The target is a bacterial tRNA-guanine(15) transglycosylase-like domain-containing protein.

Target sequence: MFSFKLLAKDKPRHLLGIGEIVDIFEVVKRGIDLFDCVLPTRLARTGRLFSKKAERFRIHIRNEQYTNDPRPIENECECYTCRNFSRAYLRHLLMAKKLLAIQLASIHNLYFLESLMRRIRTAIKEKGLAELKKEWFSTT

Starting minibinder sequence: QHLNYLDLGMMLINKKFSKYPGKTAEEIAYEILEELKEKGKIKRYEIRLIFFDEEQESFFAMVTYTR

Folding the sequences together gives this model.
């Protein structure tokens, strides 16, 4: 987990590393000039996949509960992985240590982040960023 | 879709237009990204999304990159 360190107001503010989805909302809210994240592929290597309704916005596909789960990673996700592969299939590939598992997981994680950024774009245009954040963090 | 999803990173660029008179969001983002490339911080990049904040007179660029 990375912690953020605020820079002086009058200088370029650069943050390296992203730990959580909450960090994206903070970066946008605070006007940070440059924010670097390697999270999509790093999470994918360990079987952590973004999911809006999951605790801390991710599932651990290696968990036994997914062994026969026929659902995609994320319901209604349009990414290549969610359209073509189940959680069970991805778990199988990851447990067999196939490179394909990391690629498919990374496709999903990146698509998820891009989709969130598109929602943030709309929220900024409509002055609804606080409402969007509440939507993401008030569900259980 | 990129074949090299194994080491793909993501960054956000957020800049005010007042600091770059006469330049588009794309021009500003490319200048920043080319500097990072020249410094060896990234090797390749793709700008995925650019959007504007009219109240702050600024833009965001979502960028994927390799190291």
């Amino acid at each position: 987990m990375f912690s953020f360190k605020l820079l002086a107001k009058d200088k370029p503010r650069h943050l390296l590393g992203i730990g959580e989805i909450v960090d994206i909302f903070e970066v946008v809210k605070r006007g940070i000039d440059l924010f670097d994240c390697v999270l999509p592929t790093r999470l994918a290597r360990t079987g952590r996949l973004f999911s809006k309704k999951a605790e801390r916005f991710r599932i651990h596909i290696r968990n036994e509960q997914y062994t026969n789960d026929p659902r995609p990673i994320e319901n209604e996700c349009e990414c290549y992985t969610c359209r073509n592969f189940s959680r069970a299939y991805l778990r199988h590939l990851l447990m067999a240590k196939k490179l394909l598992a990391i690629q498919l997981a990374s496709i999903h994680n990146l698509y998820f982040l891009e989709s969130l950024m598109r929602r943030i774009r709309t929220a900024i245009k409509e002055k609804g960023l606080a409402e969007l954040k509440k939507e993401w963090f008030s569900t259980t | 879709q990129h074949l090299n999803y194994l080491d793909l990173g993501m960054m956000l660029i957020n800049k005010k237009f007042s600091k770059y008179p006469g330049k588009t969001a794309e021009e500003i983002a490319y200048e920043i990204l080319e500097e990072l490339k020249e410094k060896g911080k990234i090797k390749r990049y793709e700008i995925r999304l650019i959007f504007f904040d009219e109240e702050q007179e600024s833009f965001f660029a979502m960028v994927t990159y390799t190291r």

All structures and outcomes here are computed rather than measured, with each effect judged from the interface of a predicted complex.

## Design 1: D7G/R48K

With D7G/R48K, predicted affinity falls relative to the starting design. The binder's Asp7, in a loop, forms a salt bridge with target Arg45, and its Arg48, on strand 2, forms another with target Glu114. Gly7 hardly reaches its partner, while Lys48 keeps contact but loses the bridge. Weaker charge pairing is a likely cause, though the swaps cannot be separated.

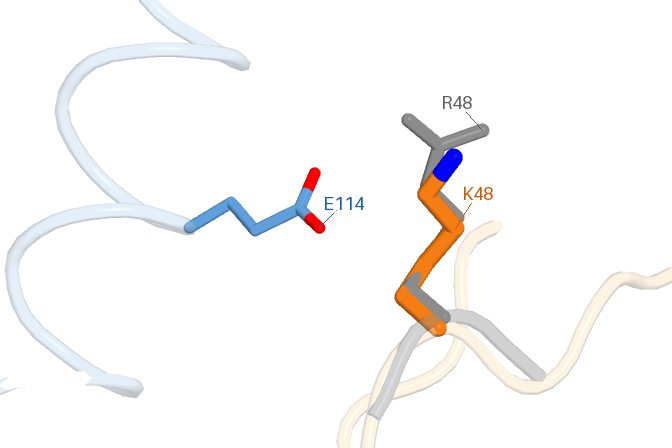
R48K beside target Glu114, with the old side chain in gray, the new one in orange and target residues in blue. Each close-up shows one of several predicted models, with close polar atoms joined by dashes; the description keeps to bonds found in a majority of the models.

## Design 2: Y5P/L12M

Y5P/L12M makes predicted affinity fall sharply. In the starting binder, loop residue Tyr5 lies against target Ser106, Ile107 and Leu110, and its backbone hydrogen-bonds to that serine. Leu12, on binder strand 1, meets target Phe35 and Met117. The variant has no reliable placement, so its contacts are unknown. Proline lacks both an aromatic ring and a backbone NH, which may matter, but methionine could also contribute.

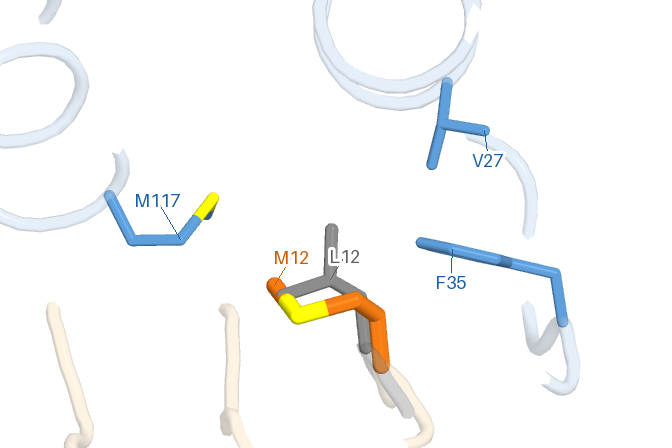
L12M with target Val27, Phe35 and Met117.

## Design 3: L49E/M62F

Predicted affinity falls with L49E/M62F. On binder strand 2, Leu49 rests against target Met117, Arg118 and Arg121. Glu49 gains a salt bridge to the last of these but leaves the others. On strand 3, Phe62 keeps methionine's contacts with target Glu114 and Met117. The new charge pair may not repay the lost nonpolar packing, although contacts also shift elsewhere, including a loosening around binder Tyr5.

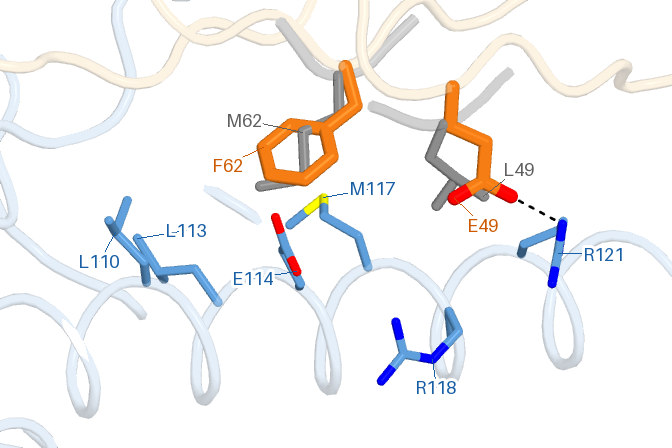
L49E/M62F near target Glu114, Met117, Arg118 and Arg121.

## Design 4: L49V/F51Y

L49V/F51Y brings a large fall in predicted affinity. The binder's Leu49 and Phe51, both on strand 2, together cover the target helix at Met117, Arg118, Arg121 and Ile124. Valine has a shorter reach, and tyrosine brings a hydroxyl to a largely nonpolar contact. Either could disturb the fit, but the modelled complex is too uncertain to show how.

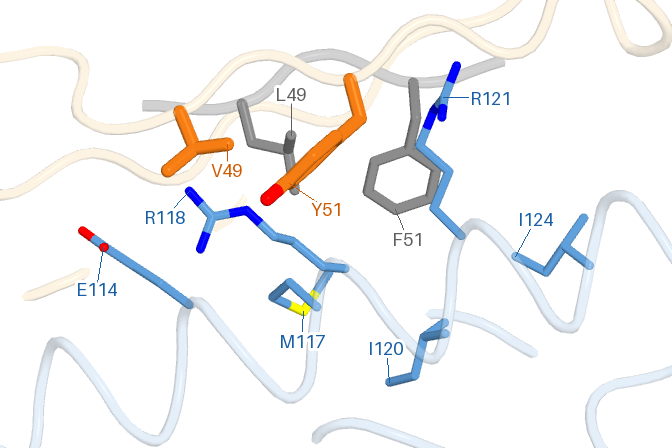
L49V/F51Y with target Met117, Arg118, Arg121 and Ile124.

## Design 5: L8E/R48F

After L8E/R48F, predicted affinity falls steeply. Leu8, on binder strand 1, originally touches target Leu110 and makes a backbone hydrogen bond to target Thr41. No dependable binding arrangement emerges for the variant. Glutamate would put a charge beside a hydrophobic side chain, and phenylalanine cannot replace the salt bridge from binder Arg48 to target Glu114, so both swaps are plausible causes.

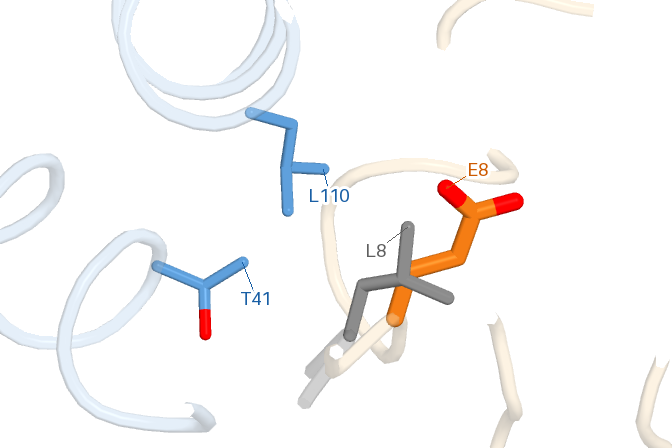
L8E beside target Thr41 and Leu110.

## Design 6: D7N/Q56R

With D7N/Q56R, predicted affinity rises, and this becomes the best design so far. The binder's loop residue Gln56 has no consistent target contact, whereas the longer Arg56 hydrogen-bonds to the backbone of target Lys29 and touches Gly31 nearby. Binder Asn7 gives up the salt bridge to target Arg45, so that bridge appears dispensable. Other contacts shift too, and neither swap can be credited alone.

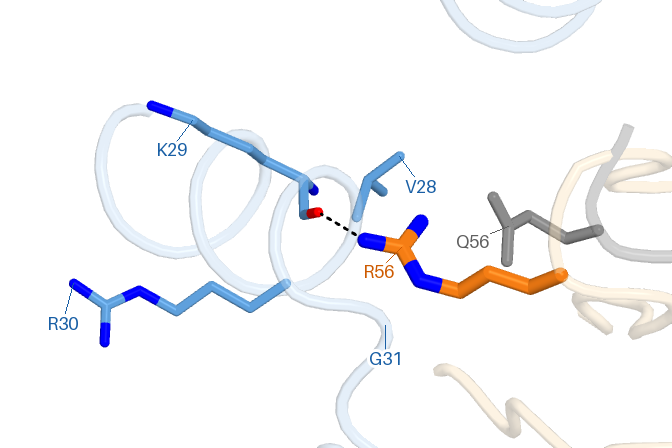
Q56R with target Val28, Lys29, Arg30 and Gly31.

## Design 7: L8A

Predicted affinity rises when L8A is added, and the swap is carried forward alongside D7N/Q56R. Binder Ala8 keeps the backbone hydrogen bond to target Thr41 but loses leucine's contact with target Leu110. The contacts alone do not explain the gain. One possibility is that a small side chain lets this end of the strand settle with less strain.

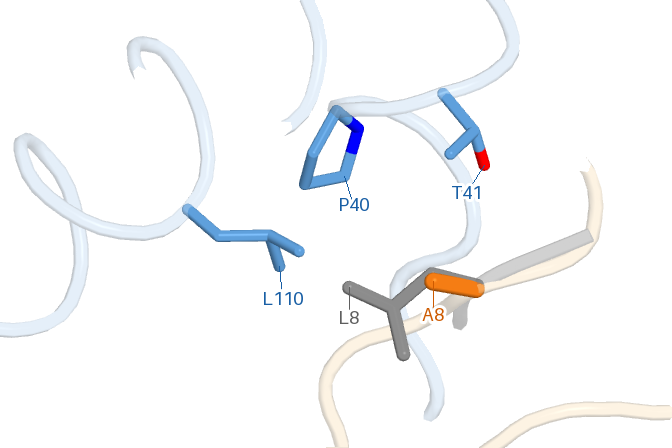
L8A near target Pro40, Thr41 and Leu110.

## Design 8: R56K/R67E

R56K/R67E makes predicted affinity fall below that of the best design so far. Binder Lys56 only grazes target Lys29, losing arginine's hydrogen bond to its backbone. At the binder's C-terminus, Arg67 has a salt bridge to target Asp36 that Glu67 cannot make. Reversing the charge near that aspartate may be unfavorable, though its effect is not isolated.

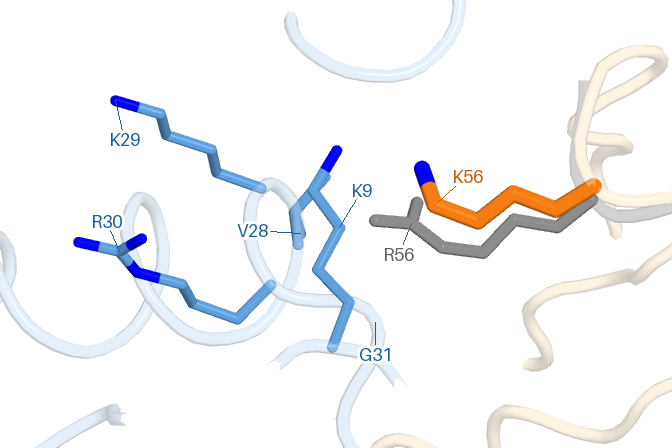
R56K beside the target stretch from Val28 to Gly31.

## Design 9: N7G/A8L

Predicted affinity falls a long way with N7G/A8L. In the best design so far, binder Asn7 now hydrogen-bonds to target Arg45, and glycine loses that bond. Binder Leu8 regains contact with target Leu110, but design 7 already favors alanine here. Glycine may add to the cost by removing a polar contact and making the loop more flexible.

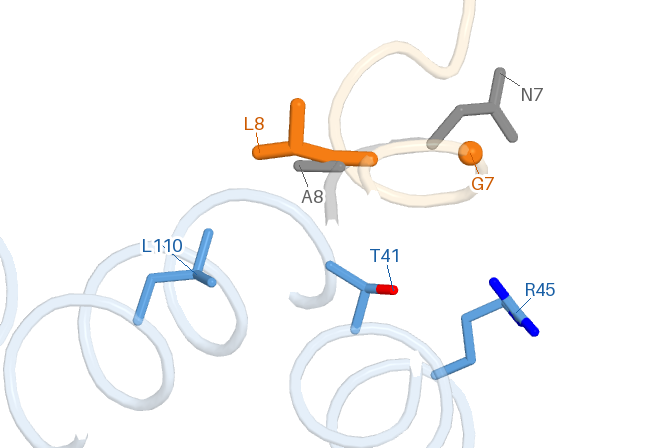
N7G/A8L with target Thr41, Arg45 and Leu110.

## Design 10: K15E/R48G

For K15E/R48G, predicted affinity falls sharply. Before the swaps, binder Arg48 lies against target Glu114 in a salt bridge, and Lys15 on binder strand 1 sits just within reach of target Asp33. The variant cannot be placed with confidence. Removing positive charges near these acidic residues, while adding a negative one, probably hurts, and glycine may also destabilize strand 2.

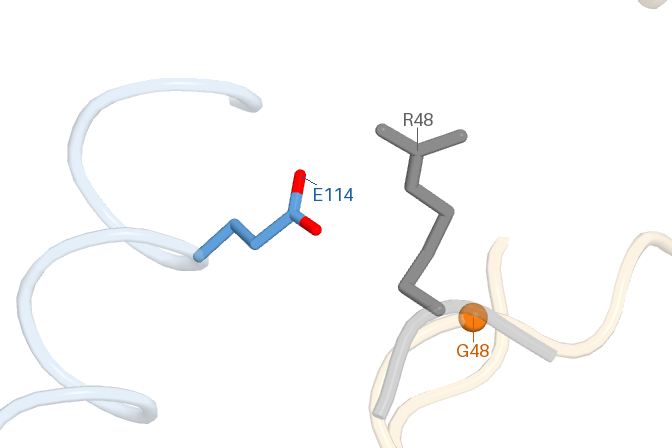
R48G beside target Glu114.

## Design 11: A8H

A8H leads to a fall in predicted affinity. Binder His8 preserves the backbone hydrogen bond to target Thr41 and reaches target Leu110, as leucine does. Both larger residues make more contact yet trail alanine in direct comparisons, which suggests that this position is best served by its backbone and a small side chain.

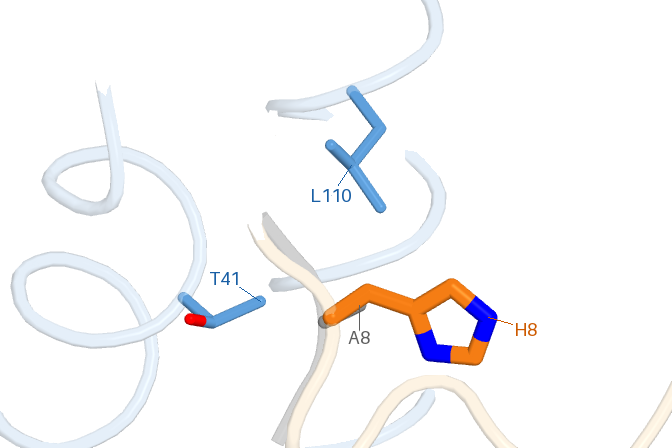
A8H with target Thr41 and Leu110.

## Design 12: M11N/M62K

With M11N/M62K, predicted affinity falls greatly. Met11 on binder strand 1 touches target Leu34, and Met62 on strand 3 meets target Glu114 and Met117. The variant's position on the target is uncertain. Both swaps put polar groups where methionine covers nonpolar surface, so the cost of stripping water from them is a reasonable explanation.

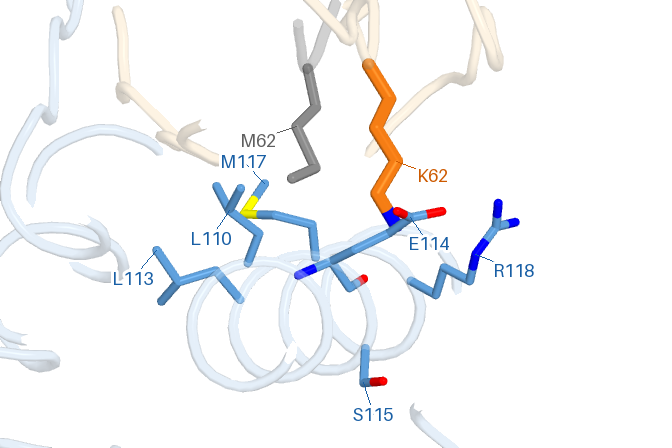
M62K near target Glu114 and Met117, with the variant superimposed on the earlier design's pose.

## Design 13: M10Y/R67N

Predicted affinity falls steeply with M10Y/R67N. On binder strand 1, Tyr10 keeps methionine's backbone pairing with target Cys37 and adds packing against that residue, Ile24 and Leu113. Binder Asn67 loses the salt bridge to target Asp36. The bulky, hydroxyl-bearing ring may suit this hydrophobic patch poorly despite its extra contacts, but the lost bridge could also play a part.

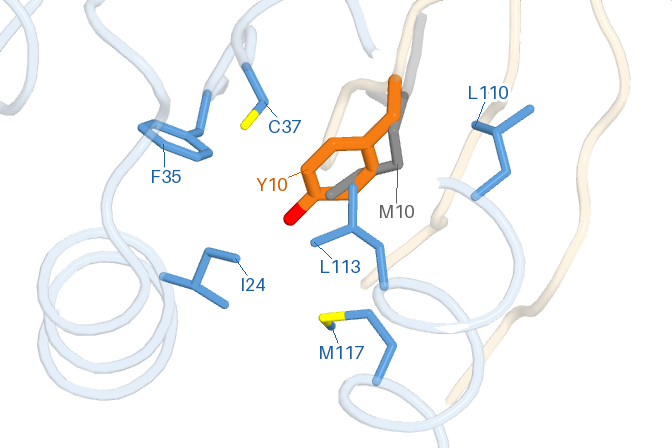
M10Y among target Ile24, Phe35, Cys37 and Leu113.

## Design 14: I42P/F60W

I42P/F60W makes predicted affinity rise, and both swaps join the best design so far. On binder strand 3, Phe60 touches only target Val28, while Trp60 spreads across Val27, Val28 and Gly31. Binder position 42, in a loop, makes no lasting contact either way. The broader ring is the more visible explanation, though proline might help by stiffening its loop. The gain comes despite the loss of binder Arg67's salt bridge.

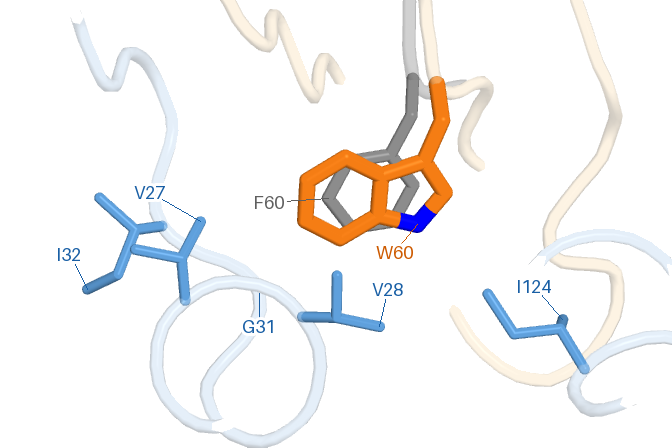
F60W with target Val27, Val28, Gly31, Ile32 and Ile124.

## Design 15: R56Y/W60R

A large fall in predicted affinity follows R56Y/W60R. Binder Tyr56 keeps the hydrogen bond to the backbone of target Lys29 and lies along Lys29 to Gly31, but drops a bond that arginine now makes to target Val28. Binder Arg60 touches and hydrogen-bonds to that valine while losing tryptophan's contacts with target Val27 and Gly31. Trading a broad ring for a charge on this nonpolar patch may be the main cost.

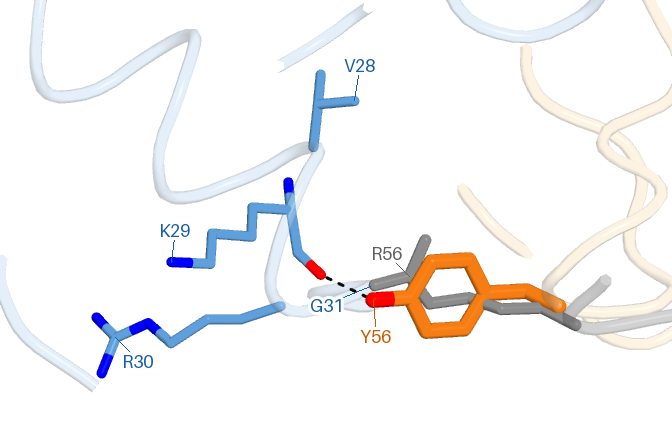
R56Y beside target Val28, Lys29, Arg30 and Gly31.

## Design 16: R56V

R56V leaves predicted affinity essentially unchanged and is not carried forward. Binder Val56 loses arginine's hydrogen bonds to the backbone of target Val28 and Lys29, along with its contact at Gly31. Those interactions may be worth little, or packing regained by binder Asn14 and Leu49 may offset them. This cautions against attributing designs 6, 8 and 15 to position 56.

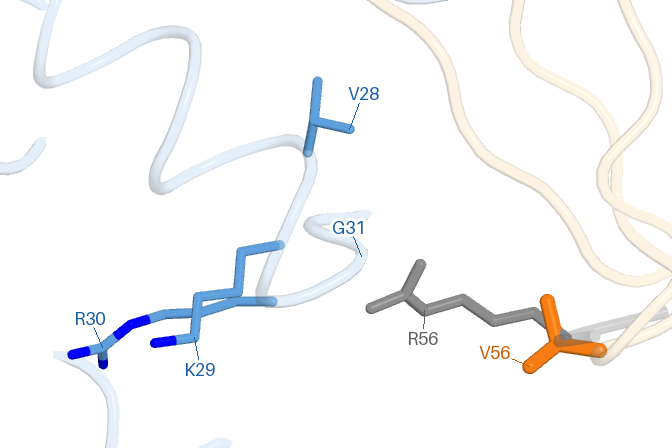
R56V near the target stretch from Val28 to Gly31.

## Design 17: L12Y

With L12Y, predicted affinity falls sharply. Binder Tyr12 retains leucine's backbone pairing with target Phe35 and its packing against Phe35 and Met117. It also reaches target Ile24, which binder Met10 stops touching. The ring may crowd its strand neighbor or bury a hydroxyl in nonpolar surroundings.

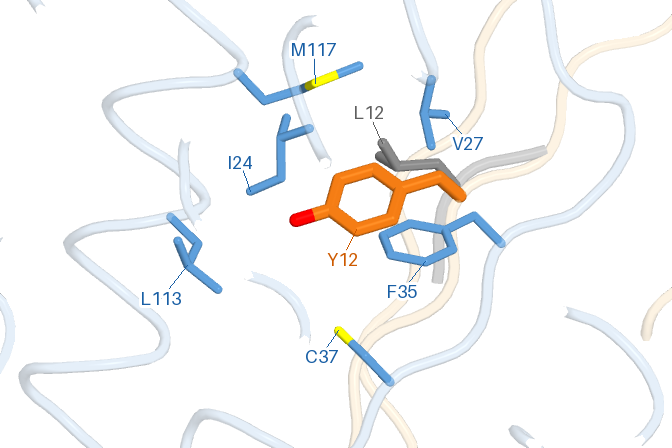
L12Y among target Ile24, Val27, Phe35 and Met117.

## The resulting binder

Design 14 is the best overall. It carries D7N/L8A/I42P/Q56R/F60W, and its predicted affinity is far above the starting design's, with a confidently modelled interface.

Final sequence: QHLNYLNAGMMLINKKFSKYPGKTAEEIAYEILEELKEKGKPKRYEIRLIFFDEERESFWAMVTYTR

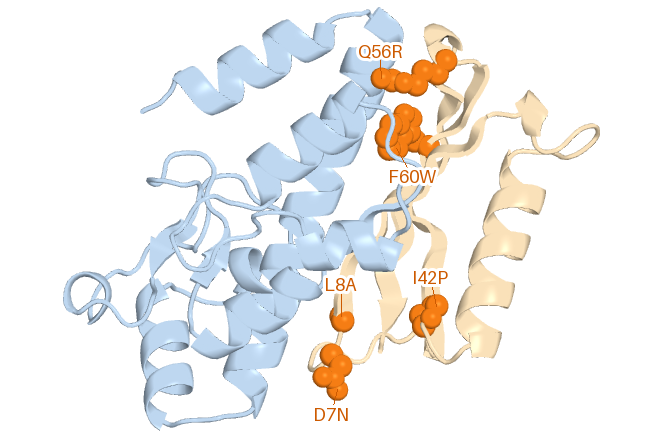
The whole final complex, with the target in pale blue, the binder in pale orange and side chains that differ from the start as orange spheres.

## What the target wants

The predictions favor a binder strand that pairs with the target's backbone, with binder Met10, Leu12 and Asn14 hydrogen-bonded to target Cys37, Phe35 and Asp33. On this binder strand, position 8 does best with small alanine, and positions 10 to 12 with nonpolar, nonaromatic side chains. Just before it, binder Tyr5 and Leu6 cover the target's helical surface from Leu99 to Leu110.

Hydrophobic packing appears to carry much of the rest. Binder Leu49, Phe51 and Met62 gather around target Met117, and a broad aromatic ring at binder position 60, introduced together with Pro42, covers target Val27 and Val28. Positive side chains at binder positions 15 and 48 complement target Asp33 and Glu114. Binder position 7 accepts neutral asparagine, and position 56 tolerates valine about as well as arginine.

The clearest things to avoid in the binder are leucine or histidine at 8 and tyrosine at 12. Paired swaps also argue, less directly, against glycine at 7, proline at 5, replacing Arg48, and polar or charged groups on the hydrophobic contacts. Added contacts alone do not reliably raise predicted affinity.